Q: The target is an integral membrane protein from Kineococcus radiotolerans, possibly just one domain: MEPIHLARILALVNTALDGLVVGLGQRTYDLPGRGRRLAAQCGVAFAAGAVMAAADAVWDAATRDRTAPVDPDVIPAHESSLAIGHLVLSTACLPVWWFGRGLPERMRRGGNPRPNRTLALPLGLAYAAGAAPLWWAHARRRTDALTP

The starting antibody Fv, numbered sequentially along each chain, is: VH: EVKLHQSGAELVNPGASVKISCKAPGYISTSKYTEWVKQRPGHGLEWIGEIYTVFALTNYNEKFKDKATFTADTSSNTAYMQLSSLTSDDSAVYYCAKYFNYYWGQGTTVTVSS VL: DIELTQSPSSMYASLGERVTITCKASQDINNFVNWFQQKPGKSPKTLIYHASILADGVPSRFSGSGSGQDYSLIISSLEFEDMGIYYCLQNRSLPLTFGGGTKLELK

This is the structural model for those sequences.
Amino acid sequence: MEPIHLARILALVNTALDGLVVGLGQRTYDLPGRGRRLAAQCGVAFAAGAVMAAADAVWDAATRDRTAPVDPDVIPAHESSLAIGHLVLSTACLPVWWFGRGLPERMRRGGNPRPNRTLALPLGLAYAAGAAPLWWAHARRRTDALTP
Amino acid sequence: EVKLHQSGAELVNPGASVKISCKAPGYISTSKYTEWVKQRPGHGLEWIGEIYTVFALTNYNEKFKDKATFTADTSSNTAYMQLSSLTSDDSAVYYCAKYFNYYWGQGTTVTVSS
Amino acid sequence: DIELTQSPSSMYASLGERVTITCKASQDINNFVNWFQQKPGKSPKTLIYHASILADGVPSRFSGSGSGQDYSLIISSLEFEDMGIYYCLQNRSLPLTFGGGTKLELK
């Protein structure tokens, strides 16, 4: 398999994972009690971290014979760009969260017993749509970092 | 300059075990393999094996599969190699390395007393 | 296992001389070969990776060439600091294997 094709498949996986983290995270606010909510949130974070680490392991195994030597004290530019892109995306989401923070309670008053469950899919998909360009650019850049 | 920091020299009795550490400083790079290499005087360099530290996935050189055991602690970015049932043939300098032996540790001298 | 045969096993050379060290693989390794220098009491230092790419901080008098099964490390003009032992490594397939080494000494 060409490295660019594997990188794009992994980018799609990580994009979907970003959306799932946001959507499942939204669902946790329907849980009663802070203890259960925190436990669920920690579980979502751990599972997402495990899947992302597995995706990196697949990449490392598939490209081990072409990995460019890098200084282990230096974060590669394509990883920094991805992190900065996620920071920008998350910051851009703050107005939506701020103006939408009352929406779950309004939905409850309107008869919806699980408004955060209802919001999970739309918010997850919206975040994934914003994250998709970040992961797609990352896929190209990590492939370009391989030795010819 | 040394990029990987290994634990200090060991003087051990035959039949004992020794555990060598290898700590990578800084941010976790795109490659998570840690390679282990043995050097005896007059015998050159031998690849012992490798560990993918995040999942502790190992590949051993068949020659060393009953001698070496790799473990890792991802929270401290440290890989370990345990050598068991030591004999005089195990007296050597042991290196860790990353990126297919592009970056090397300073080496750990193991001396098995007679 | 891929065997690497280094030649010569040792050599004497004069300052300013062009030095060539060879590494022959038992099968095609598609340029996945690294070259190292090791001075007494020190860890190996990478000179060349992927057959021909010069590692950071390595003087331009070092170069690598070759393809398929046959690879060479070339020092265009030997300097005193270049004395030591040189190794090749194939990183095409597991187990990773090293050449037997070439000891380079001043004539």

A: All structures and outcomes here come from computation, not from measured binding.

Q: The first trial combines VH F55H, VH F100Y and VL L94W. VH Phe55 rests on target Ala53, Ala54 and Ala57, VH Phe100 on Arg64 and Asp65, and VL Leu94 grazes Arg64. Does the target gain a stronger partner?

A: No, a weaker one is predicted, with no reliable pose. Polar histidine may suit the alanine patch poorly, but no single mutation can be blamed.

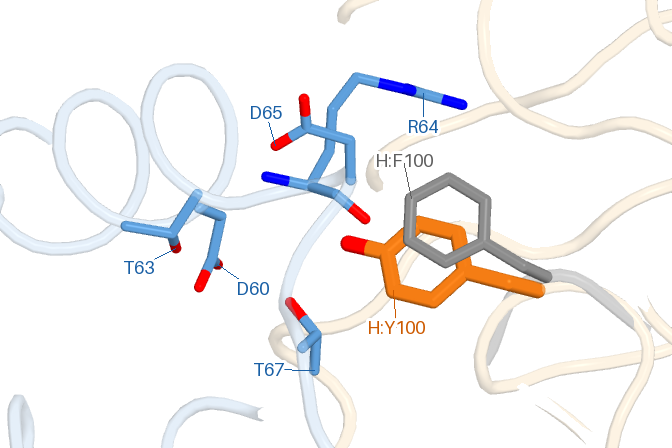
VH F100Y is overlaid on the earlier pose near target Arg64 and Asp65, with the old side chain gray, the new orange and the target blue. The close-ups each come from a single predicted structure, whose polar contacts are dashed; some don't hold up in repeat predictions, and the text doesn't count them.

Q: Next come VH G26E, K32R and F100I. VH Gly26 brushes target Pro72, Lys32 brushes Asp56 and Asp60, and Phe100 lies against Arg64 and Asp65. Would ordering this give me a better binder?

A: No, a worse one is expected, and its placement is uncertain. Losing glycine's flexibility might strain CDR-H1, though either other change could be responsible.

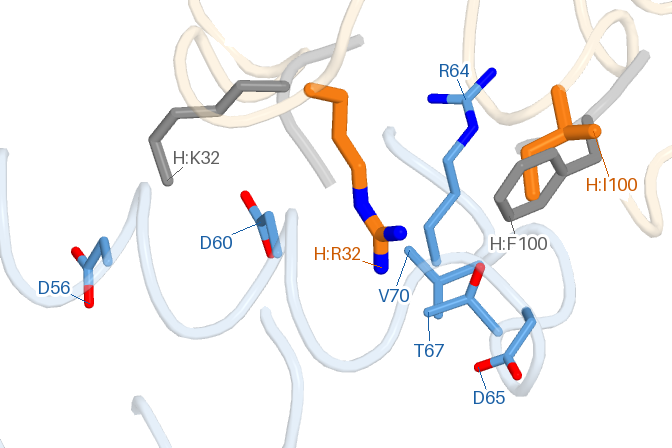
VH K32R and F100I appear with target Asp56, Asp60, Arg64 and Asp65.

Q: Consider VH Y27W, VH Y33L and VL R92T. VH Tyr27 contacts target Ile75 and Pro76, VH Tyr33 contacts Asp60, and VL Arg92 just reaches Asp65. Is binding diminished?

A: Yes, predicted binding is diminished, with no dependable pose. Reshaping two contacting rings may spoil the fit.

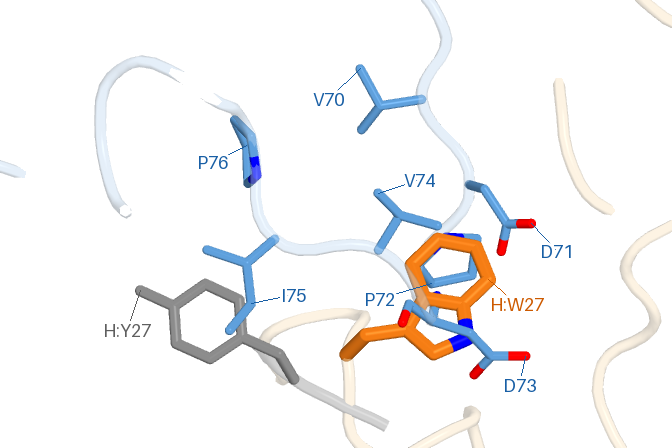
VH Y27W is overlaid on the earlier pose beside target Ile75 and Pro76.

Q: Take VH K32Y, VH Y99H and VL Y49W. VH Lys32 skims target Asp56 and Asp60, VH Tyr99 covers Thr67, Pro69 and Val70, and VL Tyr49 meets Pro69. Is this likely to be stickier?

A: No, it is predicted to be less sticky and has no clear docking position. Aromatic rings stack well on proline, so altering two around target Pro69 may be costly.

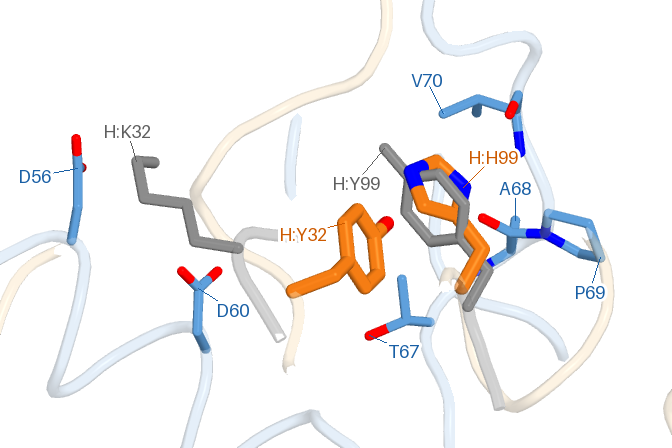
VH Y99H and K32Y are overlaid on the earlier pose with target Asp56, Asp60 and Pro69.

Q: Now VH Y27H, VH F55Y and VL L94M. The old residues respectively touch target Ile75 and Pro76, the alanine patch and, faintly, Arg64. Is binding enhanced?

A: No, computed binding falls and the pose is unresolved. Both VH mutations add polarity against nonpolar surfaces, a possible cause.

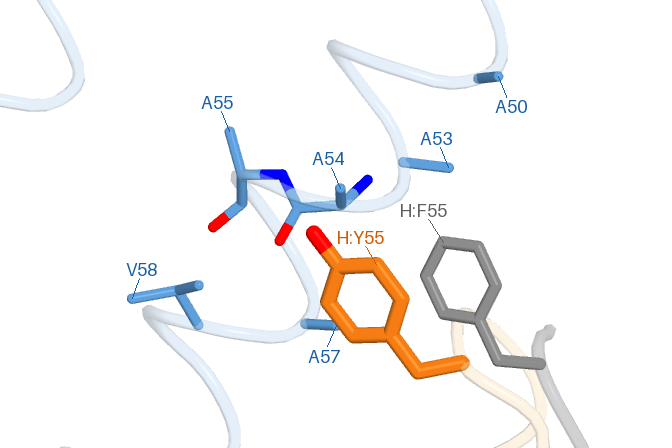
VH F55Y is overlaid on the earlier pose by target Ala53, Ala54 and Ala57.

Q: VH Tyr102, in CDR-H3, leans on target Pro69. How does Y102R alone alter recognition?

A: Predicted recognition worsens, leaving no trustworthy pose. A flexible, charged arginine probably replaces the ring on proline poorly, even with target aspartates nearby.

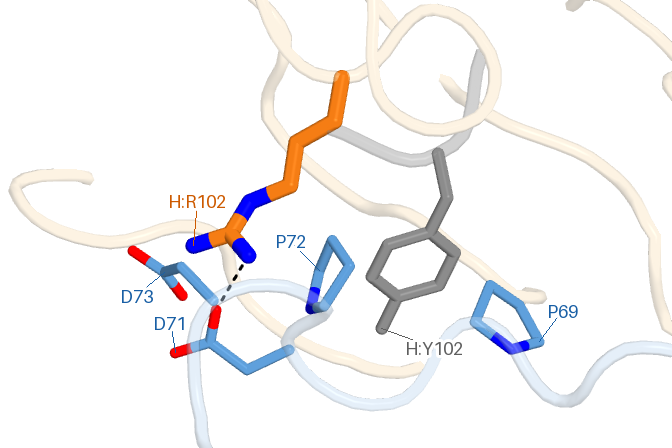
VH Y102R is shown with target Pro69, Asp71 and Asp73.

Q: VL Arg92, in CDR-L3, only grazes target Asp65. Does R92Y make a stronger partner?

A: No, a weaker one is predicted, without a settled pose. So faint a contact explains little, though the positive charge may help attract this acidic loop.

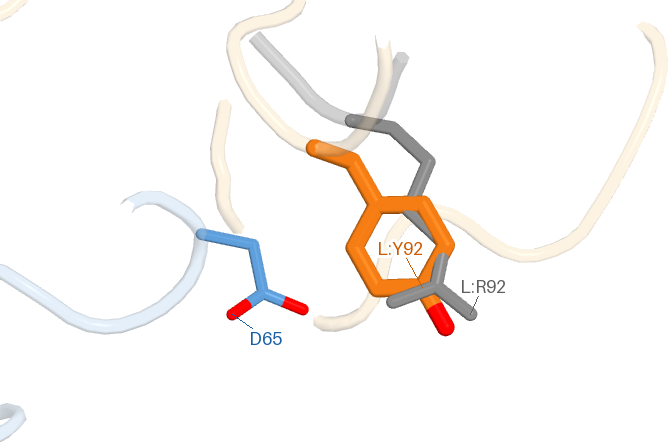
VL R92Y is shown with target Asp65.

Q: Its neighbour VL Asn91 also brushes target Asp65. Would ordering N91H give me a better binder?

A: Yes, a better one is predicted, and it becomes the running best. VL His91 still only brushes target Asp65, while VH Thr30 gains contact with Pro76. The local contacts do not explain the improvement.

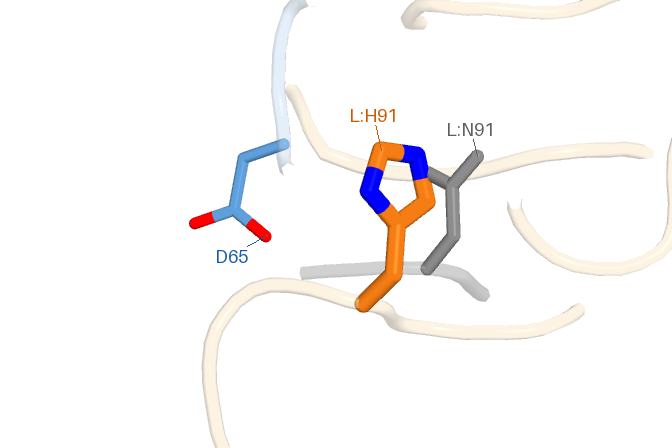
VL N91H is shown with target Asp65.

Q: Keeping that mutation, the next trial is VH F100D, replacing the ring against target Arg64 and Asp65. Is binding diminished?

A: Yes, modelled binding drops and no firm pose emerges. Aspartate could pair with target Arg64, but repulsion from Asp65 or the cost of burying a charge may outweigh that.

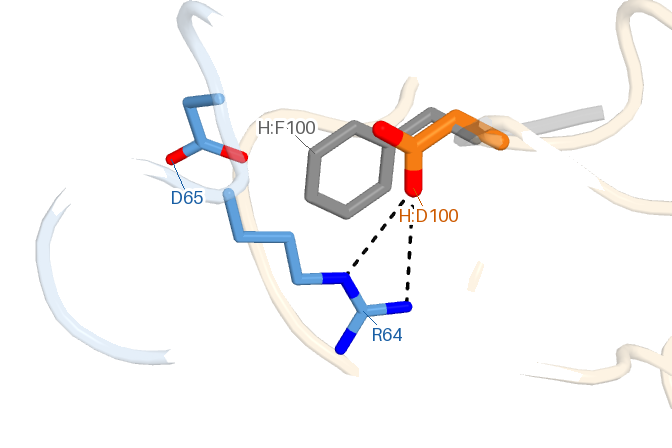
VH F100D is shown with target Arg64 and Asp65.

Q: VH Tyr27 sits on target Ile75 and Pro76 and now has a backbone hydrogen bond with Pro72. Is Y27D likely to be stickier?

A: No, it is predicted to be far less sticky, with no credible pose. A short, charged side chain probably cannot cover that hydrophobic surface, and may also unsettle CDR-H1.

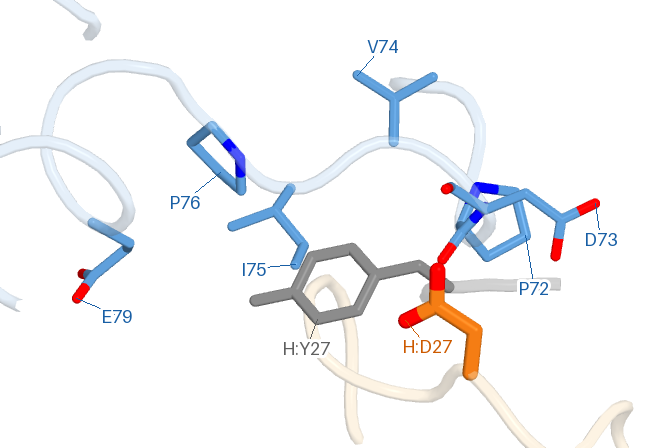
VH Y27D is shown with target Pro72, Ile75 and Pro76.

Q: Next door, VH Ile28 has no lasting target contact. Is binding enhanced by I28Y?

A: Yes, predicted binding is enhanced, making this the running best. VH Tyr28 reaches target Ile75, and VH Thr30 gains Val70. Extra nonpolar contact plausibly helps.

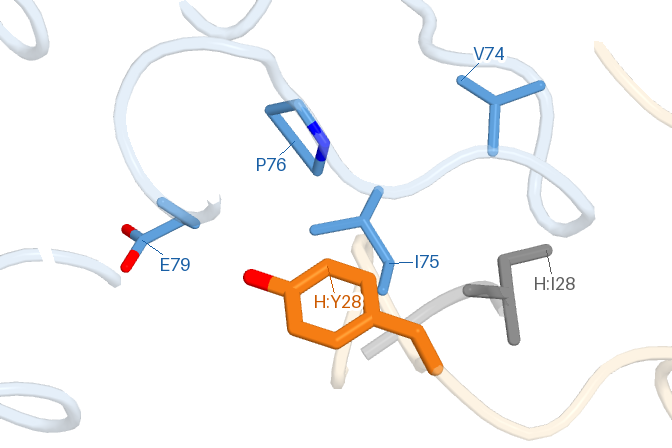
VH I28Y is shown near target Ile75 and Pro76, with the old binder overlaid on the new pose.

Q: On that design come VH Y52F, VH Y99D and VL Y49K. VH Tyr52 contacts target Ala57 and hydrogen-bonds to Asp60, VH Tyr99 spans Thr67 through Val70, and VL Tyr49 meets Pro69. How does recognition change?

A: It worsens greatly in the prediction, and the pose is undefined. The hydroxyl serving target Asp60 disappears while charges replace two rings around Pro69. Any of these could hurt.

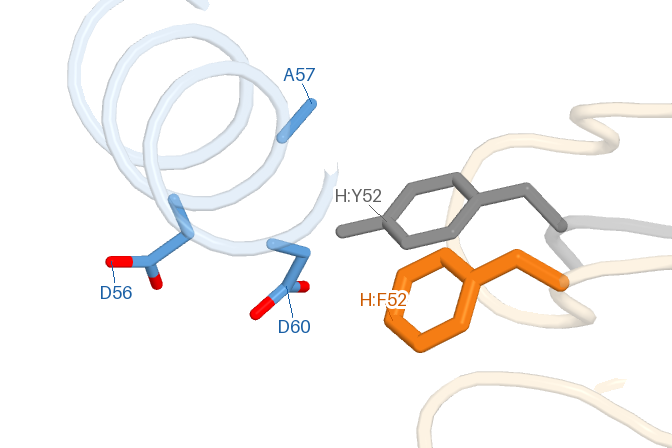
VH Y52F is overlaid on the earlier pose by target Ala57 and Asp60.

Q: Consider VH F100P, VL S93E and VL L94R. VH Phe100 lies against target Arg64 and Asp65, VL Ser93 has no steady contact, and VL Leu94 grazes Arg64. Is this a stronger partner?

A: Yes, a stronger one is predicted, and all three carry forward. VH Pro100 only skims target Arg64 and Thr67, and VL Glu93 makes no steady contact. VL Arg94 forms a salt bridge with target Asp65 and lies against Arg64 despite their like charges, while VL His91 now hydrogen-bonds to Asp65. VH Glu35 loses its salt bridge to target Arg64, and VH Tyr99 leaves Ala68. Better pairing of Asp65 may outweigh those losses, but no mutation is isolated.

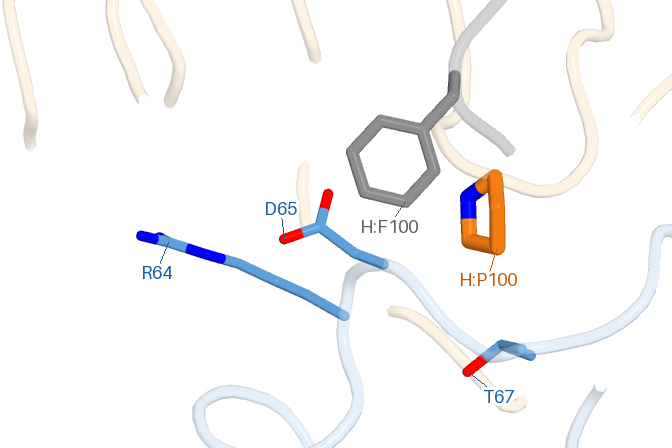
VH F100P is shown with target Arg64, Asp65 and Thr67.

Q: Now VH Y28V, Y33F and N101A. VH Tyr28 currently covers target Ile75 and Pro76, Tyr33 covers Asp60, Ala61 and Arg64, and Asn101 has no stable contact. Would ordering this give me a better binder?

A: No, a roughly equivalent one is expected, so the running best stays. VH Val28 keeps only target Ile75, Phe33 keeps its predecessor's contacts, and Ala101 makes no steady ones. Apparently VH position 33 can do without its hydroxyl, and 28 without a ring, at least in this combination.

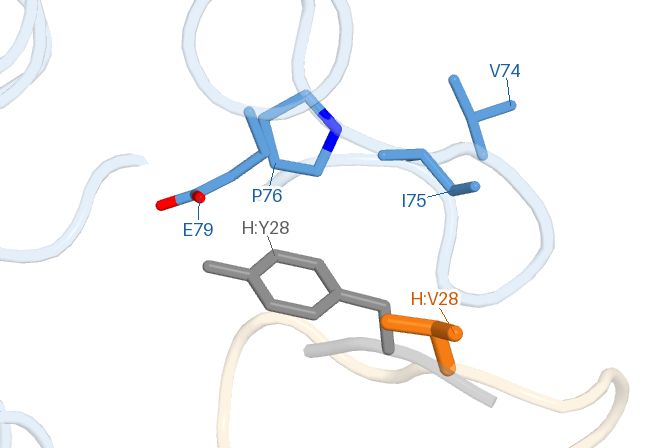
VH Y28V is shown with target Ile75 and Pro76.

Q: VL Ala55, in CDR-L2, has no consistent target contact. Is binding diminished by A55L?

A: No, predicted binding is about the same, and the mutation is not kept. VL Leu55 reaches target Pro69, but VH Lys3 loses its salt bridge with Asp71 and VH Pro25 leaves Asp73. Gain and losses may cancel.

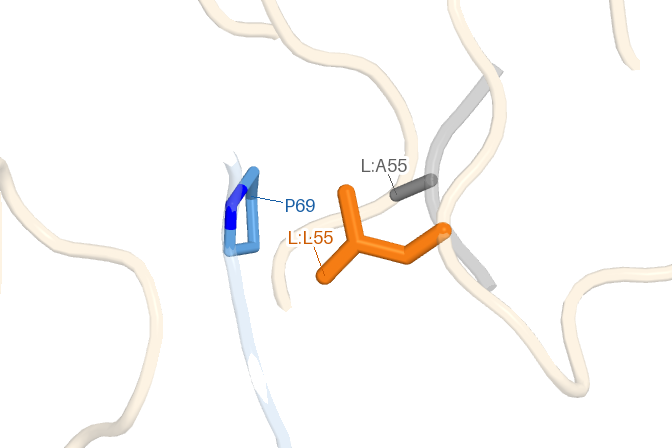
VL A55L is shown with target Pro69.

Q: Take VH F55Y, VH Y103I and VL I53H. VH Phe55 rests on the target's alanine patch, VH Tyr103 on Val70, Asp71 and Pro72, and VL Ile53 brushes Pro148. Is this likely to be stickier?

A: No, far less sticky by prediction, with no convincing pose. Isoleucine may cover less of the target loop, and a hydroxyl may be unwelcome among alanines, though F55Y is again accompanied by other changes.

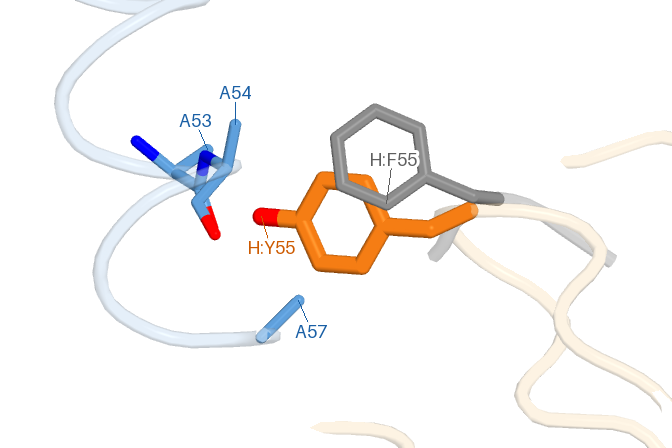
VH F55Y is shown with target Ala53, Ala54 and Ala57.

Q: Consider VH N101Y, VL Y49W and VL H50W. VH Asn101 has no steady contact. VL Tyr49 touches target Ala68, Pro69 and Thr147, while VL His50 touches Thr147 and Pro148 and hydrogen-bonds to the latter's backbone. Is binding enhanced?

A: No, computed binding is diminished. VH Tyr101 finds no steady partner and VL Trp49 keeps the same contacts, but VL Trp50 loses the hydrogen bond, merely brushing target Asp65 and Thr147. VL His91 and Arg94 lose their bonds to Asp65. VH Glu35 regains target Arg64 and VH Pro100 meets Pro69, apparently without compensating. The added bulk may displace the polar contacts.

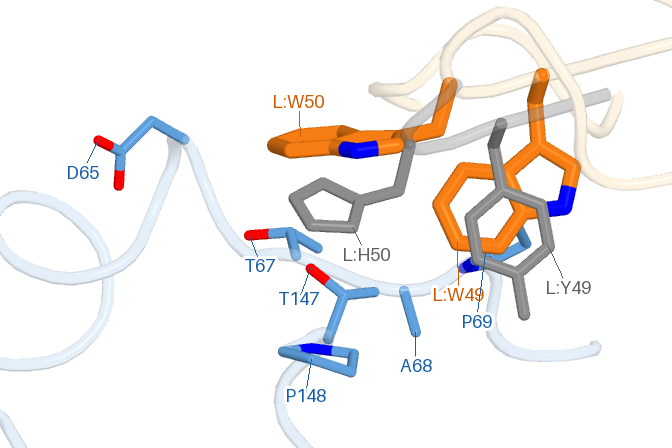
VL Y49W and H50W are shown with target Asp65, Pro69, Thr147 and Pro148.

Q: Which design is best overall?

A: The one carrying VH I28Y and F100P with VL N91H, S93E and L94R. It is predicted to bind far better than the start, with moderate confidence in its interface: VH: EVKLHQSGAELVNPGASVKISCKAPGYYSTSKYTEWVKQRPGHGLEWIGEIYTVFALTNYNEKFKDKATFTADTSSNTAYMQLSSLTSDDSAVYYCAKYPNYYWGQGTTVTVSS VL: DIELTQSPSSMYASLGERVTITCKASQDINNFVNWFQQKPGKSPKTLIYHASILADGVPSRFSGSGSGQDYSLIISSLEFEDMGIYYCLQHRERPLTFGGGTKLELK

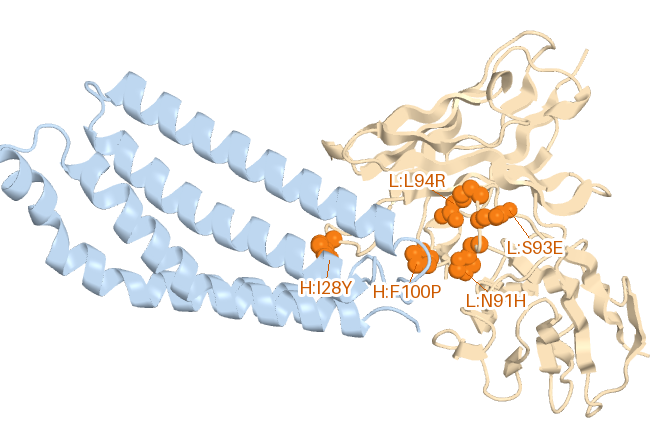
The final complex shows the target pale blue, the binder pale orange and side chains changed from the start as orange spheres.

Q: What does this target want from a binder?

A: The predictions favor aromatic cover on its proline-rich loop: VH Tyr102 and VL Tyr49 at Pro69, and VH Tyr103 at Val70 through Pro72. Target Ile75 and Pro76 suit a hydrophobic surface, supplied by VH Tyr28. On the target helix, VH Phe55 covers the alanines, VH Tyr52 hydrogen-bonds to Asp60, and VH position 33 offers a ring.

Charged target residues are paired with complementary groups: Asp65 with VL His91, VL Arg94 and VH Tyr99, Arg64 with VH Glu50, and Asp71 and Asp73 with VH Lys3. VL His50 hydrogen-bonds to the target's terminal Pro148.

Single mutations argue against aspartate at VH 27 or 100, arginine at VH 102 and tyrosine at VL 92. More tentatively, the combined trials discourage added polarity at VH 55 and extra bulk around VL 50.